Nanobody design against an SRPBCC domain-containing protein

Target, an SRPBCC domain-containing protein from an Actinomycetes bacterium: MSTMEALPPIRKSITVDAPVATAFETFTRGMGSWWPAGSHSIHEGRVEEVVFDEKAGGRVFERTATGEEEDWADVLAWDPPNGFTLLWRVNPERGATEVEVRFTPQGEGTRVDLEHRGWDAIGDAEGRTGYDNGWDFVLRRYSEASTSE

Starting nanobody, numbered sequentially rather than by an antibody scheme: QVQLQESGGGLVQAGGSLRLSCAASERTISGYDVGWFRQGPGKEREFAAAIWWGGDRTYYADSVKGRFTISRDNDKNTVYLQMNSLKPDDTAVYYCAAGAGGLVGPSRVEDDYDYWGQGTQVTVSS

Computed backbone of the complex, before any changes:
């Protein structure tokens, strides 16, 4: 059975001035340091940390100082320092999508390729547009954090 | 570029209602978060309400929660702010703003919004 996607994956590619292992760590373990959680989270200013469980079967979630947790994703694949795949489920009523991020050496730095897919399966053109724009904003913050100056 | 135009402001007695509209042009509002901000006399501009690009997550300032309702109609390229049980303290210029969509929910921070309307005056008399 063949499938034609009317809503193709979102694809972003950036280059950061850091070795692969560092770029991977910044994106994952370091997510709380660059993610704009004060304005782009469920609990906003109450968010104390963003947690990335570093294993397949783990979660990506926010936690407040008083212990409230809100899930963003499940970790489907964990391949450090080369990449990971998430089941992105911030809005379960709209369905879940997949985010894959790959880290490849490029000169003395790292090319980071992000693919956010599954839009056609859940029929969510508005979601695709929103996330396409949102990833540009978030990846700029990541890129700035990866500049160790 | 998204161009935004507010309408629906005016003079209303305390306890009354108004519905503000924020009509977008040049580009669809689909895929943008939309927020309403207001600036009362002698005050700094403050957050009132926001709606996520998908419409399924909304935030309200404590001062308006339960009285204001934000909604969007992407087919009409418009966002609405229904304001009920209005108080004199609600007197302000109301601005709608649009910004790149949040990945988890809409922003309450005005610096995250790139496109702004010119504002519409709401005056609530006692």
């Amino acid at each position: 059975m063949s499938t034609m996607e009317a809503l193709p994956p979102i694809r972003k590619s950036i280059t950061v001035d850091a070795p692969v292992a560092t770029a991977f760590e910044t994106f994952t373990r370091g997510m709380g340091s660059w993610w704009p959680a004060g304005s782009h989270s469920i609990h906003e200013g109450r968010v104390e940390e963003v947690v990335f469980d570093e294993k397949a079967g783990g979660r990506v979630f926010e936690r407040t100082a008083t212990g409230e947790e809100e899930d963003w994703a499940d970790v489907l694949a964990w391949d450090p320092p080369n990449g990971f795949t998430l089941l992105w489920r911030v809005n379960p009523e709209r369905g879940a999508t997949e985010v894959e991020v790959r880290f490849t050496p490029q000169g003395e730095g790292t090319r980071v390729d992000l693919e956010h897919r599954g839009w056609d399966a859940i029929g969510d053109a508005e979601g695709r547009t929103g996330y396409d724009n949102g990833w540009d904003f978030v990846l700029r913050r990541y890129s700035e954090a990866s500049t160790s100056e | 570029q998204v161009q935004l135009q507010e309408s629906g402001g005016g003079l209303v007695q305390a306890g009354g209602s108004l519905r503000l509209s924020c009509a977008a042009s040049e580009r669809t509002i689909s895929g943008y978060d939309v927020g309403w901000f207001r600036q009362g006399p002698g005050k700094e501009r403050e957050f009132a309400a926001a709606i996520w690009w998908g419409g399924d997550r909304t935030y309200y300032a404590d001062s308006v929660k339960g009285r204001f309702t934000i909604s969007r109609d992407n087919d009409k390229n418009t966002v609405y702010l229904q304001m009920n049980s209005l108080k004199p303290d609600d007197t302000a210029v109301y601005y709608c703003a649009a910004g790149a969509g949040g990945l988890v929910g809409p922003s309450r921070v005005e610096d995250d919004y790139d496109y702004w309307g010119q504002g519409t005056q709401v005056t609530v008399s006692s």

All structures and binding changes described here were computed, not observed in experiments.

1. The first round applied Gly54→Trp/Asp111→Glu/Asp114→Glu to the starting binder. Gly54, in CDR2, had a backbone hydrogen bond to target Arg94, while the two CDR3 aspartates had no lasting contacts. Together the edits tightened predicted binding, and this design became the reference, the best so far. Trp54 lay against target Asn91, Arg94, Trp119, Asp124, Gly127 and Tyr131, hydrogen-bonding to Asp124 and, through its backbone, to Asn91. Neither glutamate engaged the target, so the large indole ring was the likeliest contributor, though it was not tested alone.

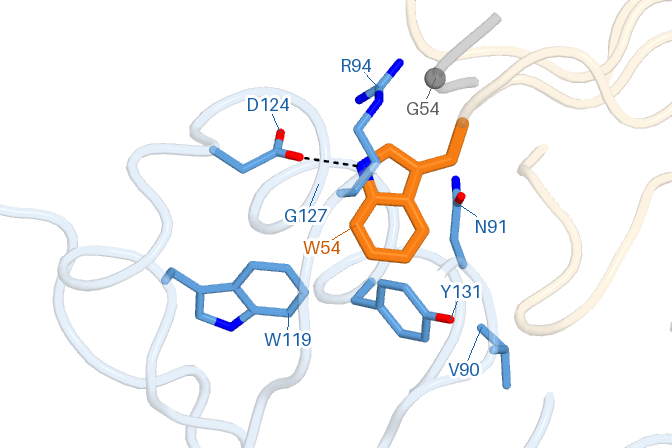
Gly54→Trp beside target Asn91, Arg94, Asp124 and Tyr131, with the old side chain gray, the new one orange and target residues blue. The close-ups each come from a single predicted structure, whose polar contacts are dashed; the description keeps to bonds found in a majority of the models.

2. Next came Trp54→Ser/Gly102→Ala/Arg108→Ser. Trp54 held the site just described. In CDR3, Gly102 grazed target His40, and Arg108 hydrogen-bonded to target Gly38, Ser41 and Glu44. Predicted binding deteriorated, and the reference stayed. Ala102 rested on His40, but Ser54 reached only Arg94, and Ser108 bonded only to Glu44. Shortening either large side chain could have caused the decline.

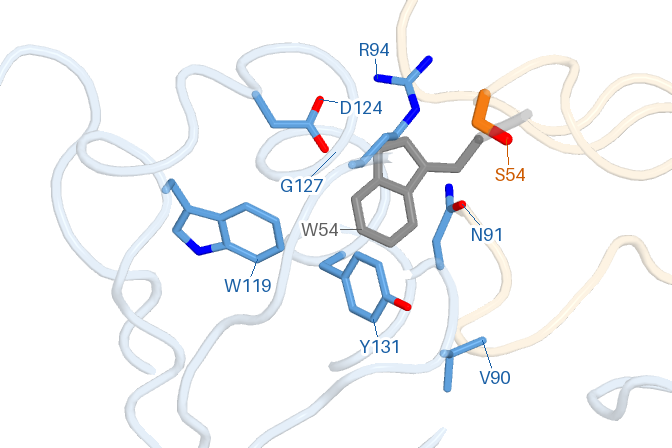
Trp54→Ser with target Asn91, Arg94, Trp119 and Tyr131.

3. Leu103→Asn/Gly105→Thr/Ser107→Asp altered CDR3. Leu103 sat among target Trp35, Tyr131, Gly134, Trp135 and Val138, with a backbone hydrogen bond to Tyr131. Gly105 brushed target His40 and Ser41, and Ser107 leaned on His40. The variant's affinity was estimated to be far below that of the reference, and it was discarded. No reliable binding pose emerged. A polar amide in leucine's hydrophobic pocket was a plausible cause, but the other edits may have contributed.

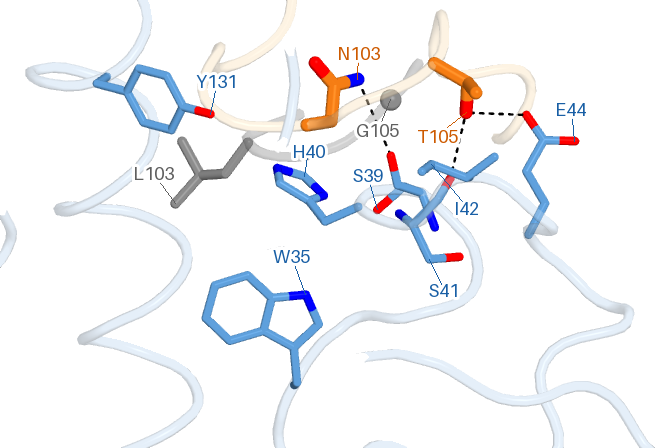
Leu103→Asn/Gly105→Thr with target Trp35, His40, Ser41 and Tyr131.

4. Gly55→Ala/Leu103→Asp changed a CDR2 glycine that lightly touched target Asn91 and Arg94, along with the pocket leucine. The change seemed to hurt predicted binding severely and was dropped. The complex could not be modelled with confidence. Burying a carboxylate among nonpolar side chains is generally costly, although replacing glycine might also have strained CDR2.

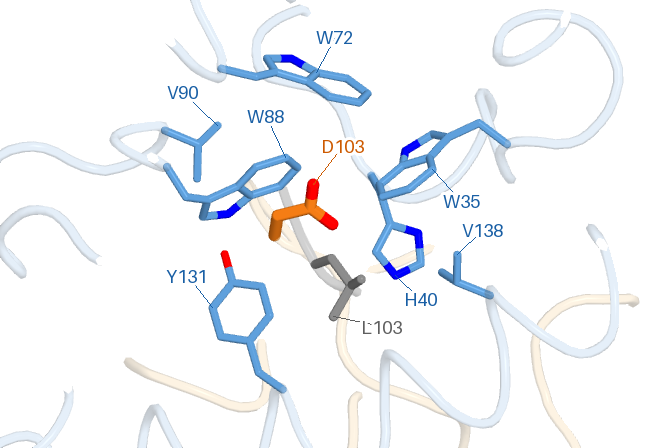
Leu103→Asp with target Trp35, Tyr131 and Val138.

5. Leu103→Tyr put an aromatic ring in place of the leucine lying between target Trp35, Trp135 and Val138. The binder carrying it was predicted to underperform the reference by a wide margin and was set aside. It had no dependable pose, and this time a single edit was responsible. The pocket probably selected for size and shape as well as nonpolar character, leaving no room for a long, hydroxyl-tipped ring.

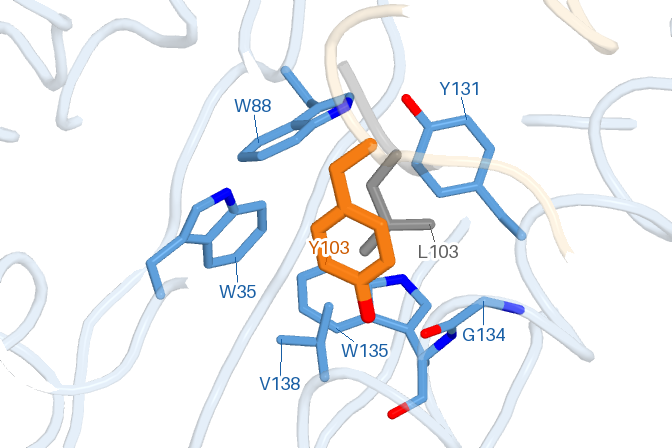
Leu103→Tyr laid onto the earlier design's pose, with target Trp35, Tyr131, Trp135 and Val138.

6. This round tried Tyr59→Asp/Val104→Thr/Pro106→Arg. Tyr59, in CDR2, lay along target Ile42, His43 and Glu44 and hydrogen-bonded to the backbone of Ser41 and Ile42. In CDR3, Val104 nestled against target Ser41, Trp72, Trp88 and Val90, while Pro106 skimmed Ser39. Engineered into the reference, the edits greatly loosened predicted binding and were not kept. With no trustworthy pose, the cause remained open. Aspartate might have repelled Glu44, threonine might have brought a hydroxyl into a nonpolar patch, or losing proline might have reshaped the loop.

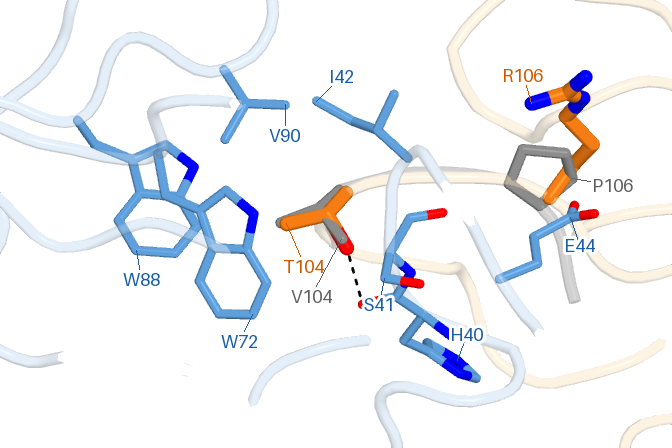
Val104→Thr/Pro106→Arg with target Ser41, Trp72, Trp88 and Val90.

7. Trp54→Ser was now made alone, removing the ring that stretched from target Asn91 to Tyr131. Computed binding deteriorated, so the reference kept its tryptophan. Ser54 touched only Arg94, and the hydrogen bonds to Asn91 and Asp124 were gone. Binder Trp53 gained contact with Arg94, but that apparently could not replace the lost packing.

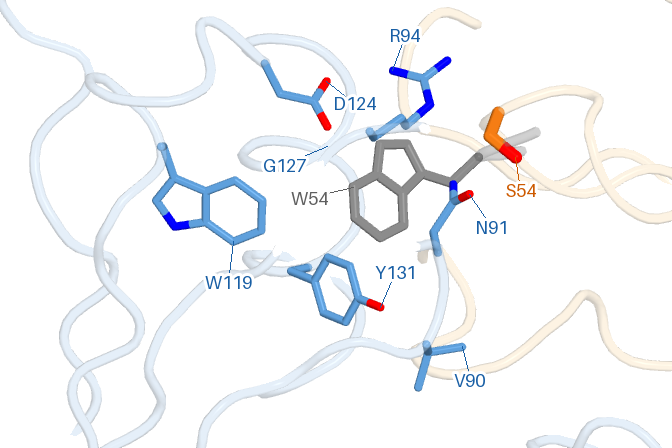
Trp54→Ser with target Asn91, Arg94, Asp124 and Tyr131.

8. Trp52→Phe/Trp54→Ser paired the same edit with a smaller ring at CDR2 position 52, where tryptophan rested on target Asn91. The variant's affinity was estimated to be much lower than that of the reference, which stood. Phe52 hardly reached Asn91, and Ser54 only grazed Arg94. The drop exceeded that for Ser54 alone, suggesting that the larger ring at 52 also mattered, at least when Trp54 was absent.

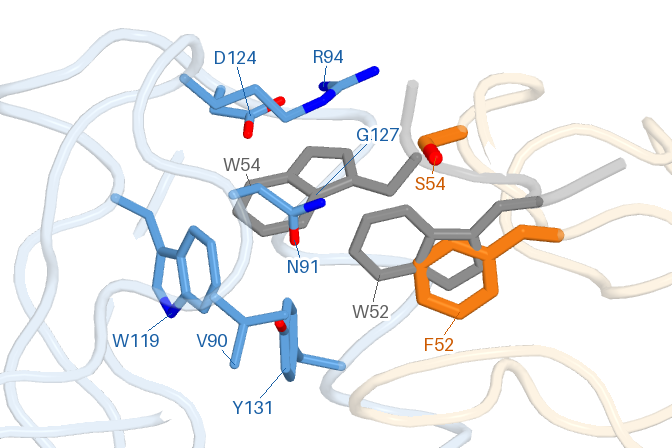
Trp52→Phe/Trp54→Ser with target Val90, Asn91 and Arg94.

9. Gly31→Tyr added a side chain at a CDR1 position with no stable target contact. The change seemed to help predicted binding, and the variant became the reference. Tyr31 lay on Thr129, Gly130 and Asn133 of a target helix, while binder Trp52 and Trp54 gained contact with target Val90. Because Gly130 has no side chain, it probably offered a flat surface for the ring, extending the interface.

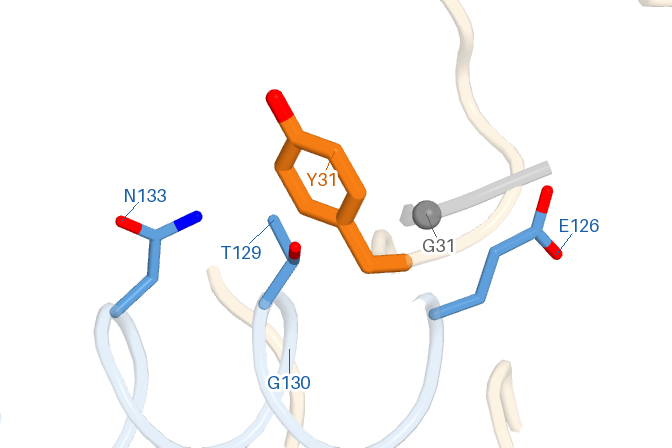
Gly31→Tyr with target Thr129, Gly130 and Asn133.

10. Asp33→Met/Val109→Ala changed a CDR1 aspartate that brushed target His40 and a CDR3 valine that sat on target Ser39. The binder carrying both was predicted to outperform the reference and replaced it. Met33 only skimmed Ser39, Ala109 settled on target Ala37, and binder Arg108 formed a salt bridge with target Glu44. Removing a charge near the interface or trimming the valine may have let the loops seat better, but the contacts did not single out either edit.

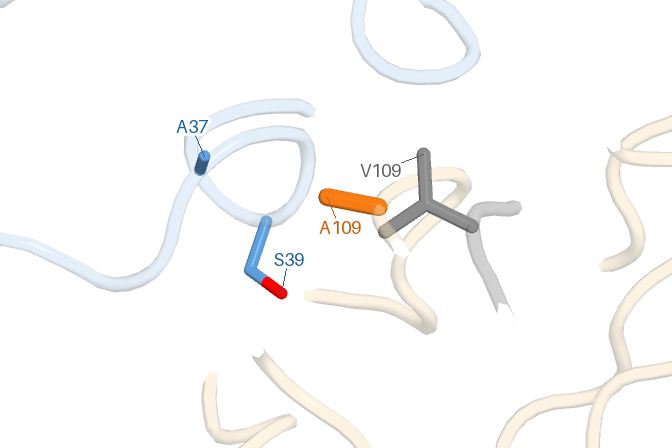
Val109→Ala with target Ala37 and Ser39.

11. Met33→His/Leu103→Thr/Arg108→Leu replaced the methionine near target Ser39, the pocket leucine and the arginine paired with target Glu44. In the reference, these edits loosened predicted binding, so they were abandoned. His33 made no lasting contact, and Leu108 lost the salt bridge. Thr103 retained the backbone hydrogen bond and touched target Tyr131, Gly134 and Val138, but no longer reached Trp35 or Trp135. An underfilled pocket and the missing charge pair were both plausible costs.

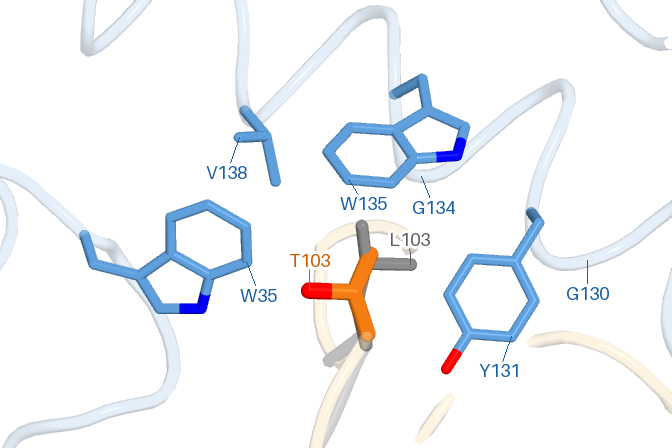
Leu103→Thr with target Trp35, Tyr131, Trp135 and Val138.

12. Trp54→Ser was tested on the current reference, where the tryptophan touched target Val90, Asn91, Arg94, Gly127 and Tyr131 and bonded to Asp124. Predicted binding deteriorated sharply, and Trp54 was retained. Serine made only glancing contact with Arg94. The gains in other loops evidently had not made the large ring dispensable.

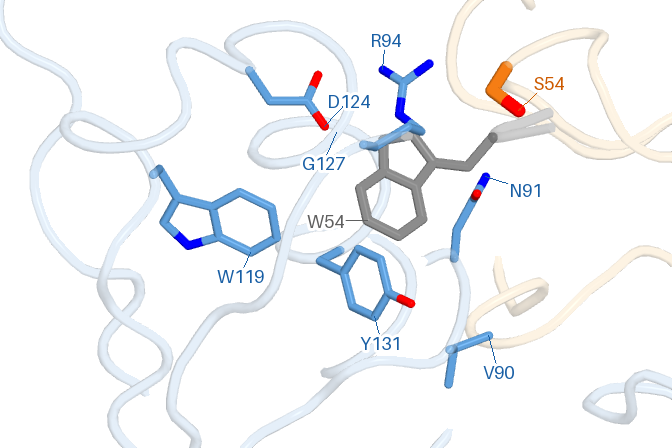
Trp54→Ser with target Val90, Asn91, Arg94 and Asp124.

13. Gly101→Asn altered a CDR3 residue that lightly touched target Pro36, Ser39, Gly134, Phe137 and Val138. The variant's affinity was estimated to be lower than that of the reference, and glycine stayed. Asn101 pressed against Pro36 and Phe137, so closer contact did not bring a better prediction. Its amide gained no hydrogen bond to the target and may have crowded a narrow, largely nonpolar space.

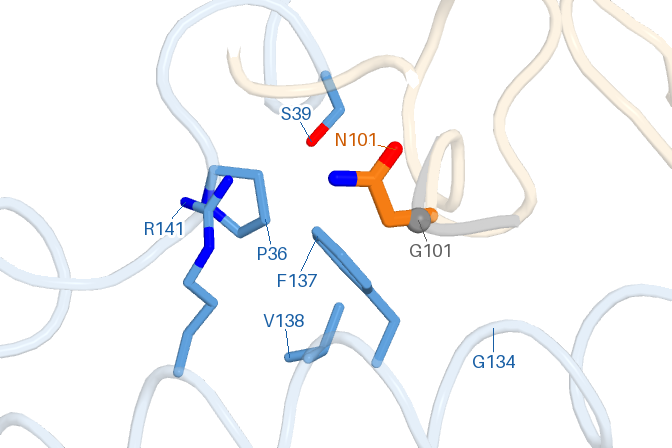
Gly101→Asn with target Pro36, Phe137 and Val138.

14. Tyr59→Trp/Glu111→Tyr replaced a tyrosine that rested on target Glu44 and bonded to the Ser41 backbone, and a glutamate whose own backbone bonded to target Arg141. The change seemed to do little to predicted binding and was not adopted. Trp59 lost its hydrogen bond but lay on target Ile42 and Glu44, while Tyr111 kept the backbone bond and leaned on Arg141. The added packing may have offset the lost bond.

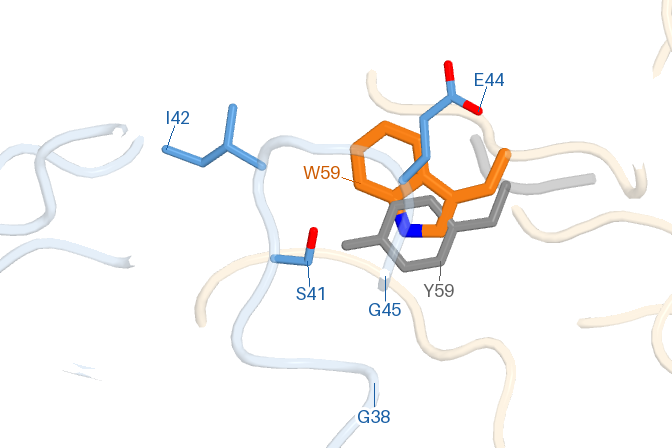
Tyr59→Trp with target Ser41, Ile42 and Glu44.

15. Gly55→Tyr/Tyr59→Glu/Gly105→Pro changed the glycine near target Asn91 and Arg94, the tyrosine on target Glu44 and the glycine brushing target Ser39. The binder carrying them was predicted to fall far short of the reference and was rejected. No convincing pose was found. Glu59 might have repelled Glu44, as suspected for aspartate in round 6, and either glycine replacement could have distorted its loop.

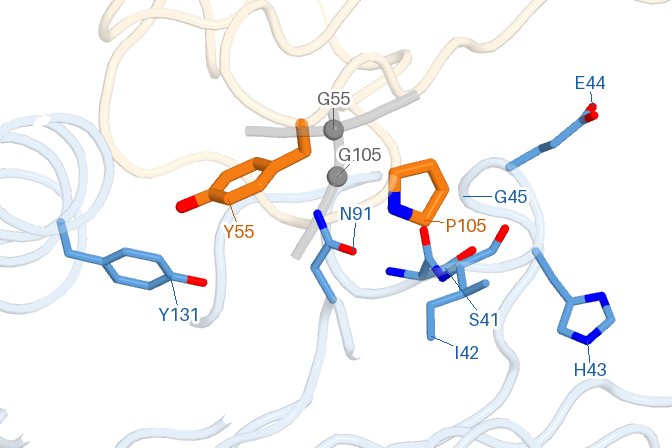
Gly55→Tyr/Gly105→Pro laid onto the earlier design's pose, with target Ser41, Ile42 and Asn91.

The best design overall was the reference from round 10, carrying Gly31→Tyr/Asp33→Met/Gly54→Trp/Val109→Ala/Asp111→Glu/Asp114→Glu. It was predicted to bind far better than the starting nanobody, with a confidently modelled interface.

Final sequence: QVQLQESGGGLVQAGGSLRLSCAASERTISYYMVGWFRQGPGKEREFAAAIWWWGDRTYYADSVKGRFTISRDNDKNTVYLQMNSLKPDDTAVYYCAAGAGGLVGPSRAEEDYEYWGQGTQVTVSS

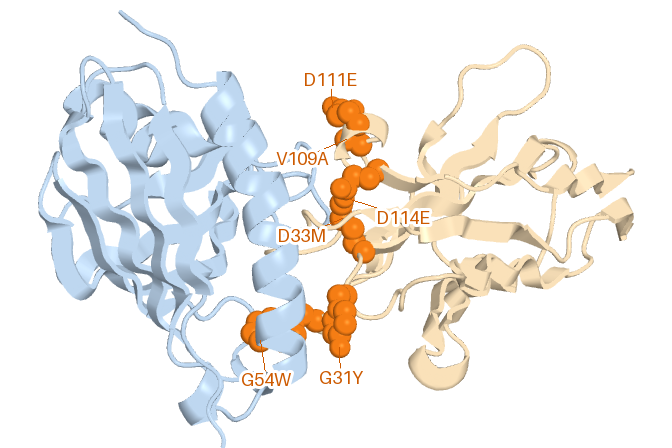
The final complex, with the target pale blue, the binder pale orange and side chains that differ from the start as orange spheres.

The predictions favored a binder with two main anchors: Leu103, a medium-sized aliphatic side chain in the target pocket lined by Trp35, Tyr131, Trp135 and Val138, and Trp54, a large ring spanning target Asn91, Arg94 and Tyr131. Binder Trp52 and Trp53 added aromatic packing nearby, Tyr31 covered the target helix at Gly130, and Val104 met target Trp72 and Trp88. Around target Glu44, the favored designs had an aromatic residue at binder position 59 and a positive charge at 108, though neither was tested alone. The clearest edits to avoid were serine at 54, tyrosine at 103 and asparagine at 101. Polar or charged residues at 103, acids at 59, and replacements of Gly55 or Gly105 were also disfavored, but only in combination with other edits.